Q: The target is a PepSY domain-containing protein from Alphaproteobacteria, possibly just one domain of it: MKTPLIIATLIATFAPAAAFATDDCPSVPRDQWLSVAAITAKAEKLGYKVRKVEVDDGCLEAYATDKAGKRVEIYFHPGTGNVVKVKADD

The starting binder is a nanobody: QVKLEESGGGLVQAGGSLRLSCAASGRTSSILHMGWFRQTPGKERELVAAINVGINKTHYADSVKGRFTISRDNAKSTVYLQMNSLKPEDTAVYYCAARLIVPRKDYWGPGTQVTVSS

Folding the sequences together gives this model.
């Protein structure tokens, strides 16, 4: 008498958080850095409301709120002002 | 909104080459990343190659390094994937993807089939 064990495999749908690679902040000499005011203006032009800007990990990091009211951290290349990465501020 | 449209997929013999194209249209000025992912049945979608637009840095999966090259045409908001020395294990649906800064959201193309026969 054979009773086959049917193992119901729960497919855990990891949402494919197919994720782009995370980029590191650059190493840029401090005398080449843009001002906090310049970074604030760039973030506001993107449509963010900026609460503060800090130095973090070699970037100028803007703590900001998007149009939906969600908090984000926007990491700017301090020499060019281009965005390096954006993280949720949970 | 961003729309992505892939082209260049198809059937090719092992050792051959294909070039994929992905054209982005719409609000392309806030794109942070563009790149290529692939998926085979029963497996998770995986990153193949990507460009960070802000710093022009490329990333490749280890399995494709030296064989695939991602490039971007800034004037056309288009990325390309040159796929050389193709192997049967490269057979997959290839998806173009873009990550935007504003809104903070990812957009995907419909996918293009690449089939590499031995």
């Amino acid at each position: 008498m054979k009773t086959p064990l049917i193992i119901a495999t729960l497919i855990a749908t990891f949402a494919p958080a197919a994720a782009f690679a995370t980029d590191d902040c650059p190493s840029v000499p401090r005398d080449q850095w843009l001002s906090v005011a310049a970074i604030t203006a760039k973030a506001e032009k993107l449509g963010y409301k900026v609460r503060k800007v800090e130095v973090d990990d070699g970037c100028l990091e803007a703590y900001a709120t998007d149009k939906a009211g969600k908090r984000v951290e926007i990491y700017f290349h301090p020499g060019t002002g281009n965005v390096v990465k954006v993280k949720a501020d949970d | 909104q961003v729309k992505l449209e892939e082209s260049g997929g198809g059937l090719v013999q092992a050792g051959g080459s294909l070039r994929l194209s992905c054209a982005a249209s719409g609000r392309t000025s806030s794109i942070l990343h563009m790149g290529w992912f692939r998926q085979t049945p029963g497996k998770e979608r995986e990153l193949v190659a990507a460009i960070n637009v802000g710093i022009n840095k490329t990333h490749y999966a280890d399995s494709v390094k030296g064989r695939f090259t991602i490039s971007r045409d800034n004037a056309k908001s288009t990325v390309y994937l040159q796929m050389n020395s193709l192997k049967p294990e490269d057979t997959a649906v290839y998806y173009c993807a873009a990550r935007l800064i504003v809104p903070r959201k990812d957009y995907w193309g419909p996918g293009t089939q690449v089939t590499v026969s031995s």

Where do they meet?

A: The nanobody surrounds target Phe20, hydrogen-bonds to Asp23 in the same loop, and covers a largely nonpolar patch including Leu46, Tyr48, Val83 and Val86. Numbering is sequential along each chain. All structures and binding effects here are computed predictions, not measurements.

Q: What do p.His33Trp and p.Asp106Trp do to the nanobody?

A: His33, in CDR1, rests against target Phe20 and hydrogen-bonds to Asp23; Asp106, in CDR3, has no steady contact. The mutant ranks far lower, with no reliable docked structure. Tryptophan may crowd Phe20, but either substitution could be responsible.

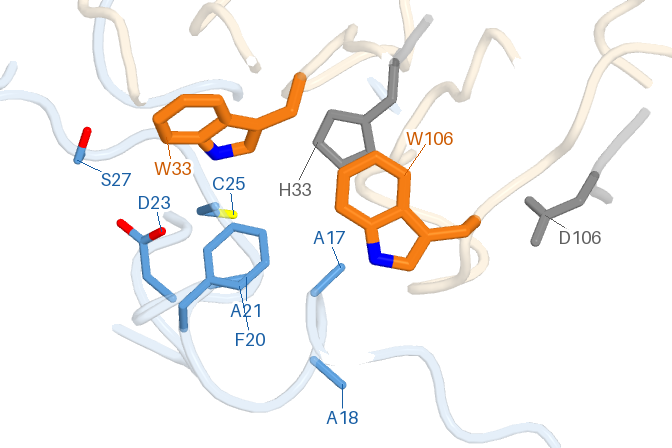
Binder p.His33Trp and p.Asp106Trp near target Phe20 and Asp23, with old side chains gray, new ones orange and target residues blue. Throughout, dashed lines are the polar contacts of just the one model drawn; a bond that most other predictions lack is treated as absent in the text.

Q: And p.His33Tyr with p.Asn56Gly and p.Arg104Pro?

A: Besides His33, this replaces Asn56 in CDR2, which has no lasting contact, and Arg104 in CDR3, which lies on target Val86 and Ala88. Predicted binding is much weaker, and the pose is uncertain. Tyrosine's bulk or proline's backbone constraint could be at fault.

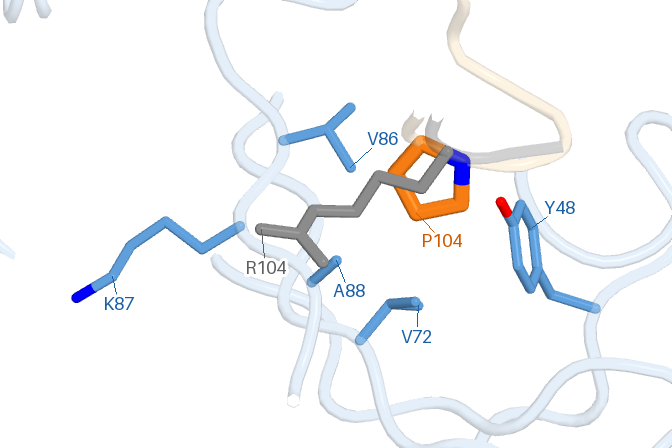
Binder p.Arg104Pro near target Val86, Lys87 and Ala88.

Q: What about p.Gly35Glu alone?

A: Gly35, in CDR1, just grazes target Phe20. The substitution is predicted to be very harmful, leaving no dependable pose. It probably forces a charged side chain into a tight, nonpolar space.

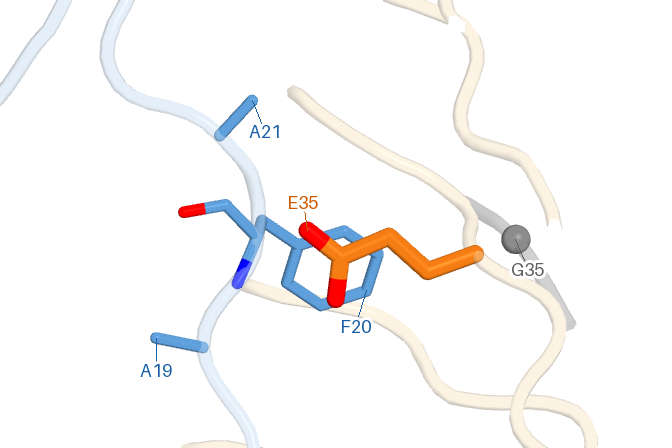
Binder p.Gly35Glu, overlaid on the earlier pose, near target Ala19, Phe20 and Ala21.

Q: How does p.Leu32Asn with p.Arg104Tyr fare?

A: Leu32, in CDR1, sits on target Val83, and Arg104 on Val86 and Ala88. This mutant ranks lower. Tyr104 reaches further, adding Lys70, Val72 and Lys87, but Asn32 only skims Val83 through Lys85, and binder Ile55 leaves Asp23. Lost nonpolar packing at 32 may outweigh the tyrosine's reach.

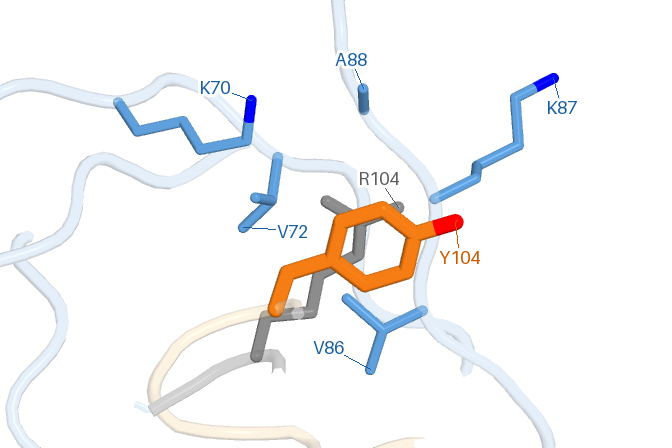
Binder p.Arg104Tyr among target Lys70, Val72, Val86, Lys87 and Ala88.

Q: What happens with p.Gly35Asp and p.Ala98Gly?

A: Gly35 and CDR3's Ala98 both brush target Phe20. The pair is predicted to destabilize the complex severely, and no convincing arrangement emerges. Charge beside the ring is one suspect, a looser CDR3 base another.

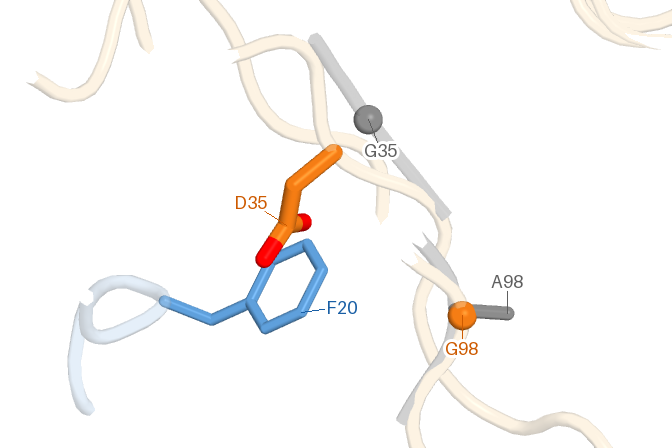
Binder p.Gly35Asp and p.Ala98Gly, overlaid on the earlier pose, beside target Phe20.

Q: And p.Leu32Ile, p.Asn52Gln and p.Gly54Leu together?

A: Leu32 contacts target Val83. In CDR2, Asn52 hydrogen-bonds to Asp23 and the Val84 backbone, while Gly54's backbone bonds to Asn82. The mutant ranks far lower and has no trustworthy pose. Hydrogen bonds need exact geometry, so even chemically similar replacements may disrupt them, though no single substitution can be blamed.

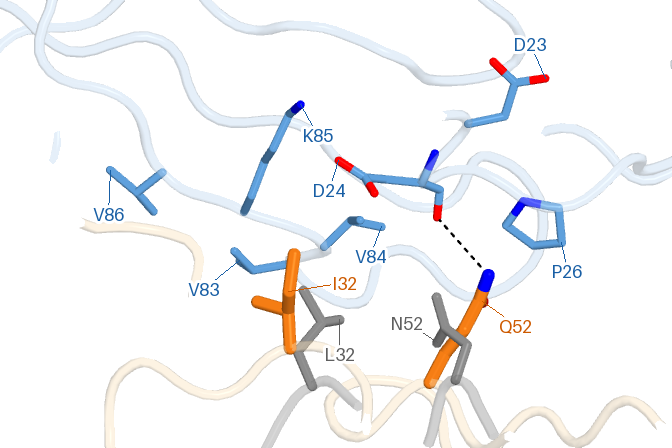
Binder p.Asn52Gln and p.Leu32Ile near target Asp23, Val83 and Val84.

Q: What does p.Ser29Asp do?

A: Ser29, in CDR1, has no steady contact with the target. The substitution is predicted to be helpful, and this mutant becomes the current lead. Asp29 makes no steady contact either, so contacts do not explain the gain.

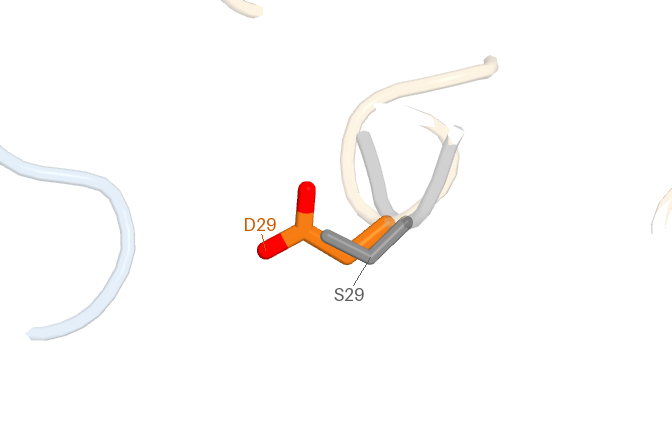
Binder p.Ser29Asp, with no target residue close enough to draw.

Q: On that background, what about p.Leu32Ile, p.Asn52Asp and p.Arg99Pro?

A: Leu32 now touches target Val83 and Lys85, Asn52 bonds to Asp23 and Val84, and CDR3's Arg99 leans on Phe20. These substitutions are predicted to diminish binding sharply, with no reliable pose. Asp52 could repel Asp23, and proline could distort CDR3.

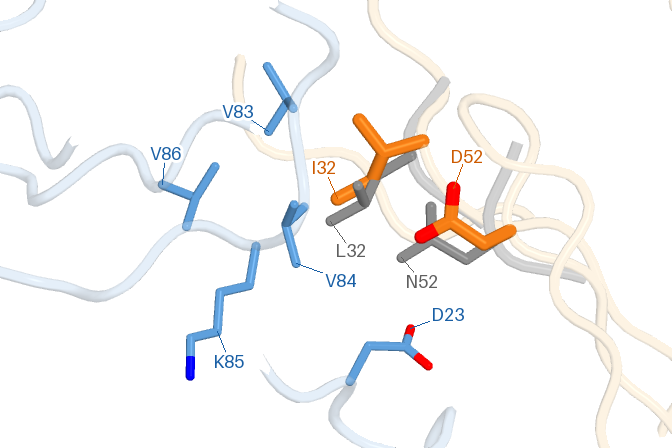
Binder p.Leu32Ile and p.Asn52Asp, overlaid on the earlier pose, near target Asp23, Val83 and Val84.

Q: And p.Asn52Trp with p.Arg104Met?

A: Asn52 links target Asp23 and Val84, while Arg104 lies along Val86, Lys87 and Ala88. Predicted binding is far weaker. Met104 keeps those partners and Trp52 still bonds to the Val84 backbone, but binder residues 52, 55 and 59 all lose their hold on Asp23. The large ring probably breaks up that network.

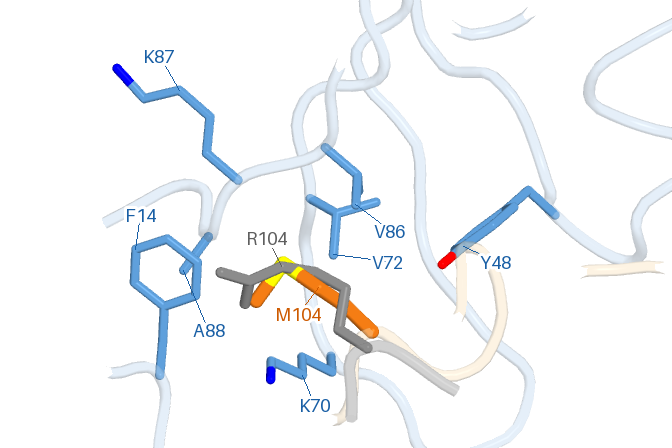
Binder p.Arg104Met near target Val86, Lys87 and Ala88.

Q: What does p.Gly35Asp do by itself?

A: It replaces the glycine at the edge of target Phe20. The mutant ranks far below the current lead, without a credible pose. Aspartate needs no accompanying substitution to do this and, like glutamate, is probably too large or too charged here.

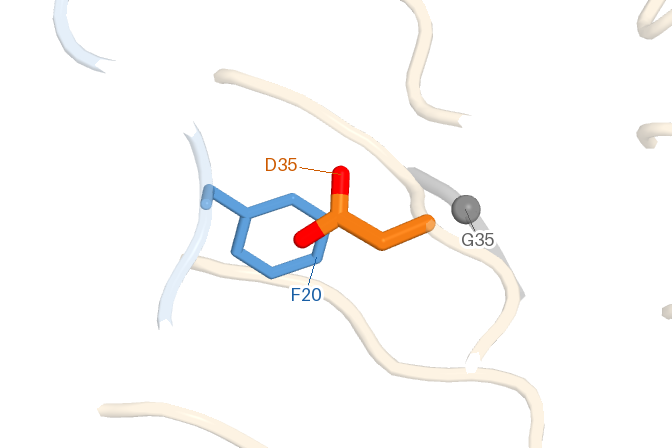
Binder p.Gly35Asp, overlaid on the earlier pose, beside target Phe20.

Q: How about p.Ser30Leu with p.His33Asn?

A: Ser30, in CDR1, has no stable partner; His33 contacts target Phe20 and Asp23. The pair is predicted to boost binding and joins Asp29 in the current lead. Leu30 grazes Leu46, and Asn33 stays on Phe20 without bonding to Asp23. Binder Lys57 gains a salt bridge to Asp23 and Leu32 reaches Val84, while Ile101 loses Val86. The smaller residue at 33 may let the interface resettle, but the substitutions cannot be credited separately.

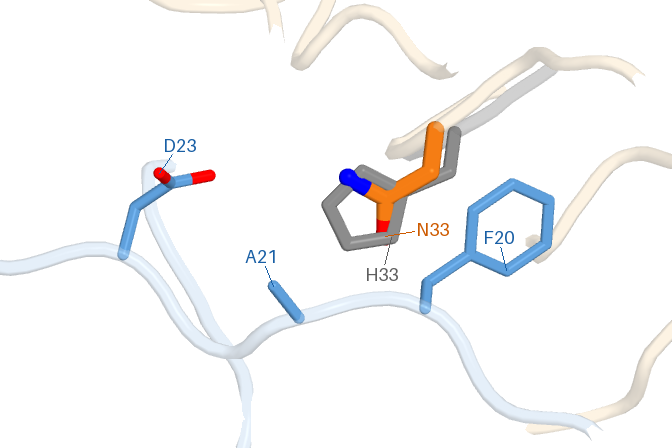
Binder p.His33Asn near target Phe20, Ala21 and Asp23.

Q: What follows from p.Leu32Asn and p.Asn33Tyr?

A: Leu32 covers target Val83 and Val84, and Asn33 touches Phe20. The combination is predicted to be strongly harmful. Asn32 bonds to the Val84 backbone, and Tyr33 keeps Phe20 and bonds to Asp24, which also forms a salt bridge with binder Lys57. However, Asn52 and Ile55 lose Asp23. The new polar contacts apparently cannot replace that grip and the leucine's packing.

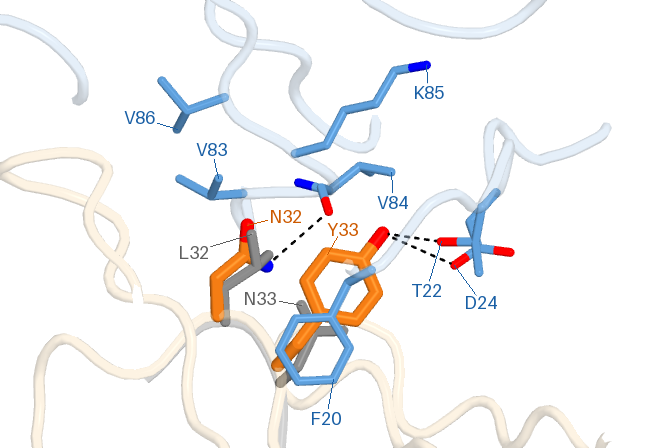
Binder p.Asn33Tyr and p.Leu32Asn near target Phe20, Asp24, Val83 and Val84.

Q: What about p.Ile101Ala?

A: Ile101, in CDR3, nestles against target Val83, and its backbone hydrogen-bonds to Tyr48. The substitution is predicted to destabilize the complex greatly, leaving the docking uncertain. Alanine has the same backbone groups, so the missing hydrophobic bulk is the likely cause.

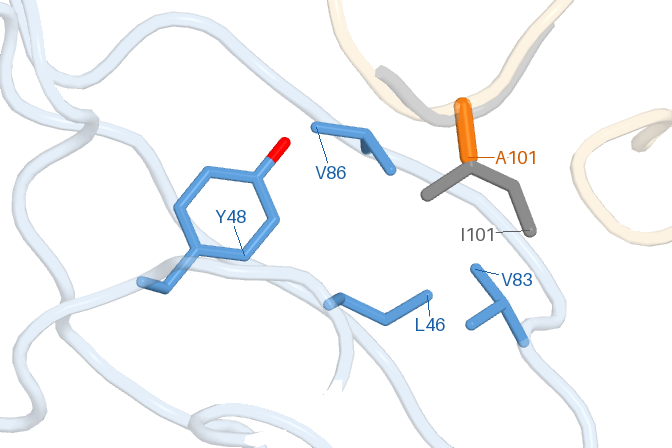
Binder p.Ile101Ala, overlaid on the earlier pose, near target Leu46, Tyr48, Val83 and Val86.

Q: And p.Lys57Phe with p.His59Asp?

A: Both sit in CDR2: Lys57 pairs with target Asp23, while His59 hydrogen-bonds to it and touches Ala21. The mutant ranks much lower, with no dependable pose. Removing a positive charge and adding a negative one probably makes the pocket inhospitable to Asp23.

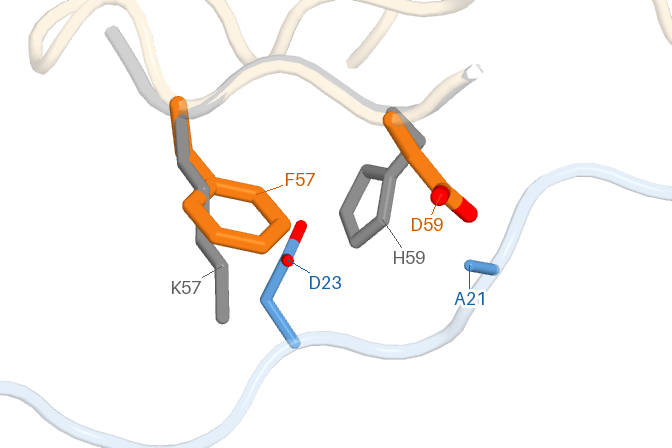
Binder p.Lys57Phe and p.His59Asp, overlaid on the earlier pose, near target Ala21 and Asp23.

Q: What does p.Leu32Gly do?

A: It removes the side chain covering target Val83 and Val84. Predicted binding is much weaker, and no clear pose remains. Glycine probably leaves a gap and loosens CDR1.

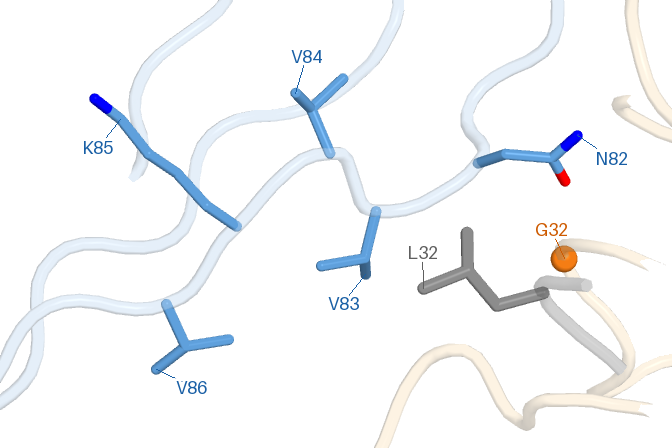
Binder p.Leu32Gly beside target Asn82 through Val86.

Q: And p.Met34Val, p.Ala50Ser and p.Arg104Leu?

A: Met34 in CDR1 grazes target Phe20, Ala50 in CDR2 presses on it, and Arg104 now contacts only Val86. The mutant ranks far higher and becomes the current lead. Val34 and Ser50 keep their predecessors' contacts, while Leu104 covers Val72, Val86, Lys87 and Ala88. Binder Leu32 trades Val84 for Val86. Leucine plausibly suits this largely nonpolar strand surface, but it is not isolated, and the mutants with tyrosine or methionine here rank lower alongside other substitutions.

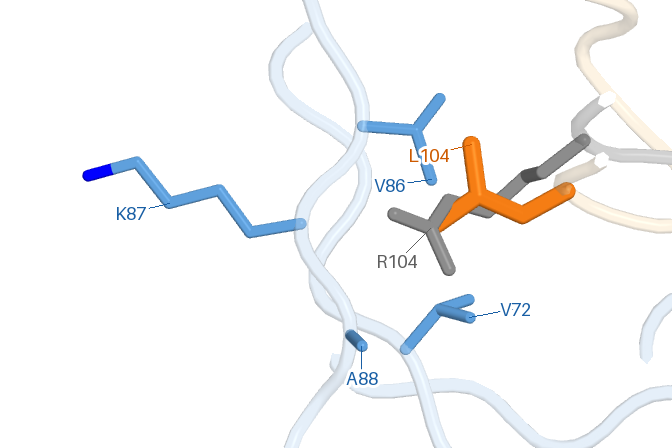
Binder p.Arg104Leu against target Val72, Val86, Lys87 and Ala88.

Q: Which design is best overall?

A: This one, which ranks far above the start and has a confidently predicted interface. It carries p.Ser29Asp, p.Ser30Leu, p.His33Asn, p.Met34Val, p.Ala50Ser and p.Arg104Leu: QVKLEESGGGLVQAGGSLRLSCAASGRTDLILNVGWFRQTPGKERELVASINVGINKTHYADSVKGRFTISRDNAKSTVYLQMNSLKPEDTAVYYCAARLIVPLKDYWGPGTQVTVSS

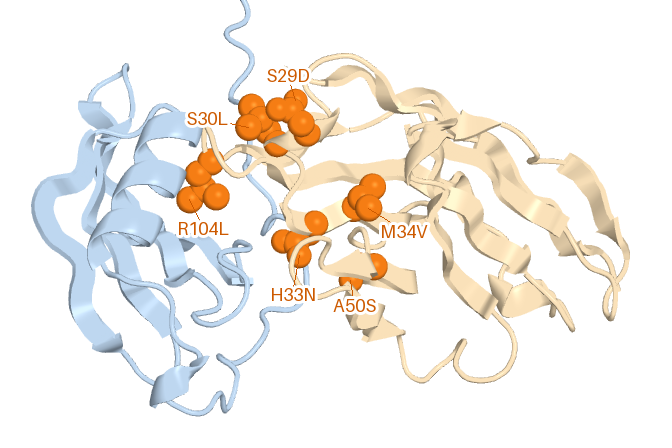
The final complex, with the target pale blue, the binder pale orange and side chains that differ from the start as orange spheres.

Q: What does this target want from a binder?

A: The predictions favor a snug pocket for target Phe20, lined by binder Asn33, Phe37, Ser50, Ala97 and Arg99, with glycine kept at 35. Target Asp23 calls for hydrogen-bond donors and positive charge, supplied by Asn52, His59 and Lys57, with Ile55 packed alongside. The patch spanning target Leu46, Tyr48, Val72, Val83 and Val86 favors aliphatic side chains: binder Leu32, Ile101, Val102 and probably Leu104.

The clearest things to avoid are acidic residues at binder position 35 and cutting back Leu32 or Ile101. Large aromatics at 33 or 52 and acidic residues facing Asp23 also look unfavorable, although that evidence comes only from combined substitutions.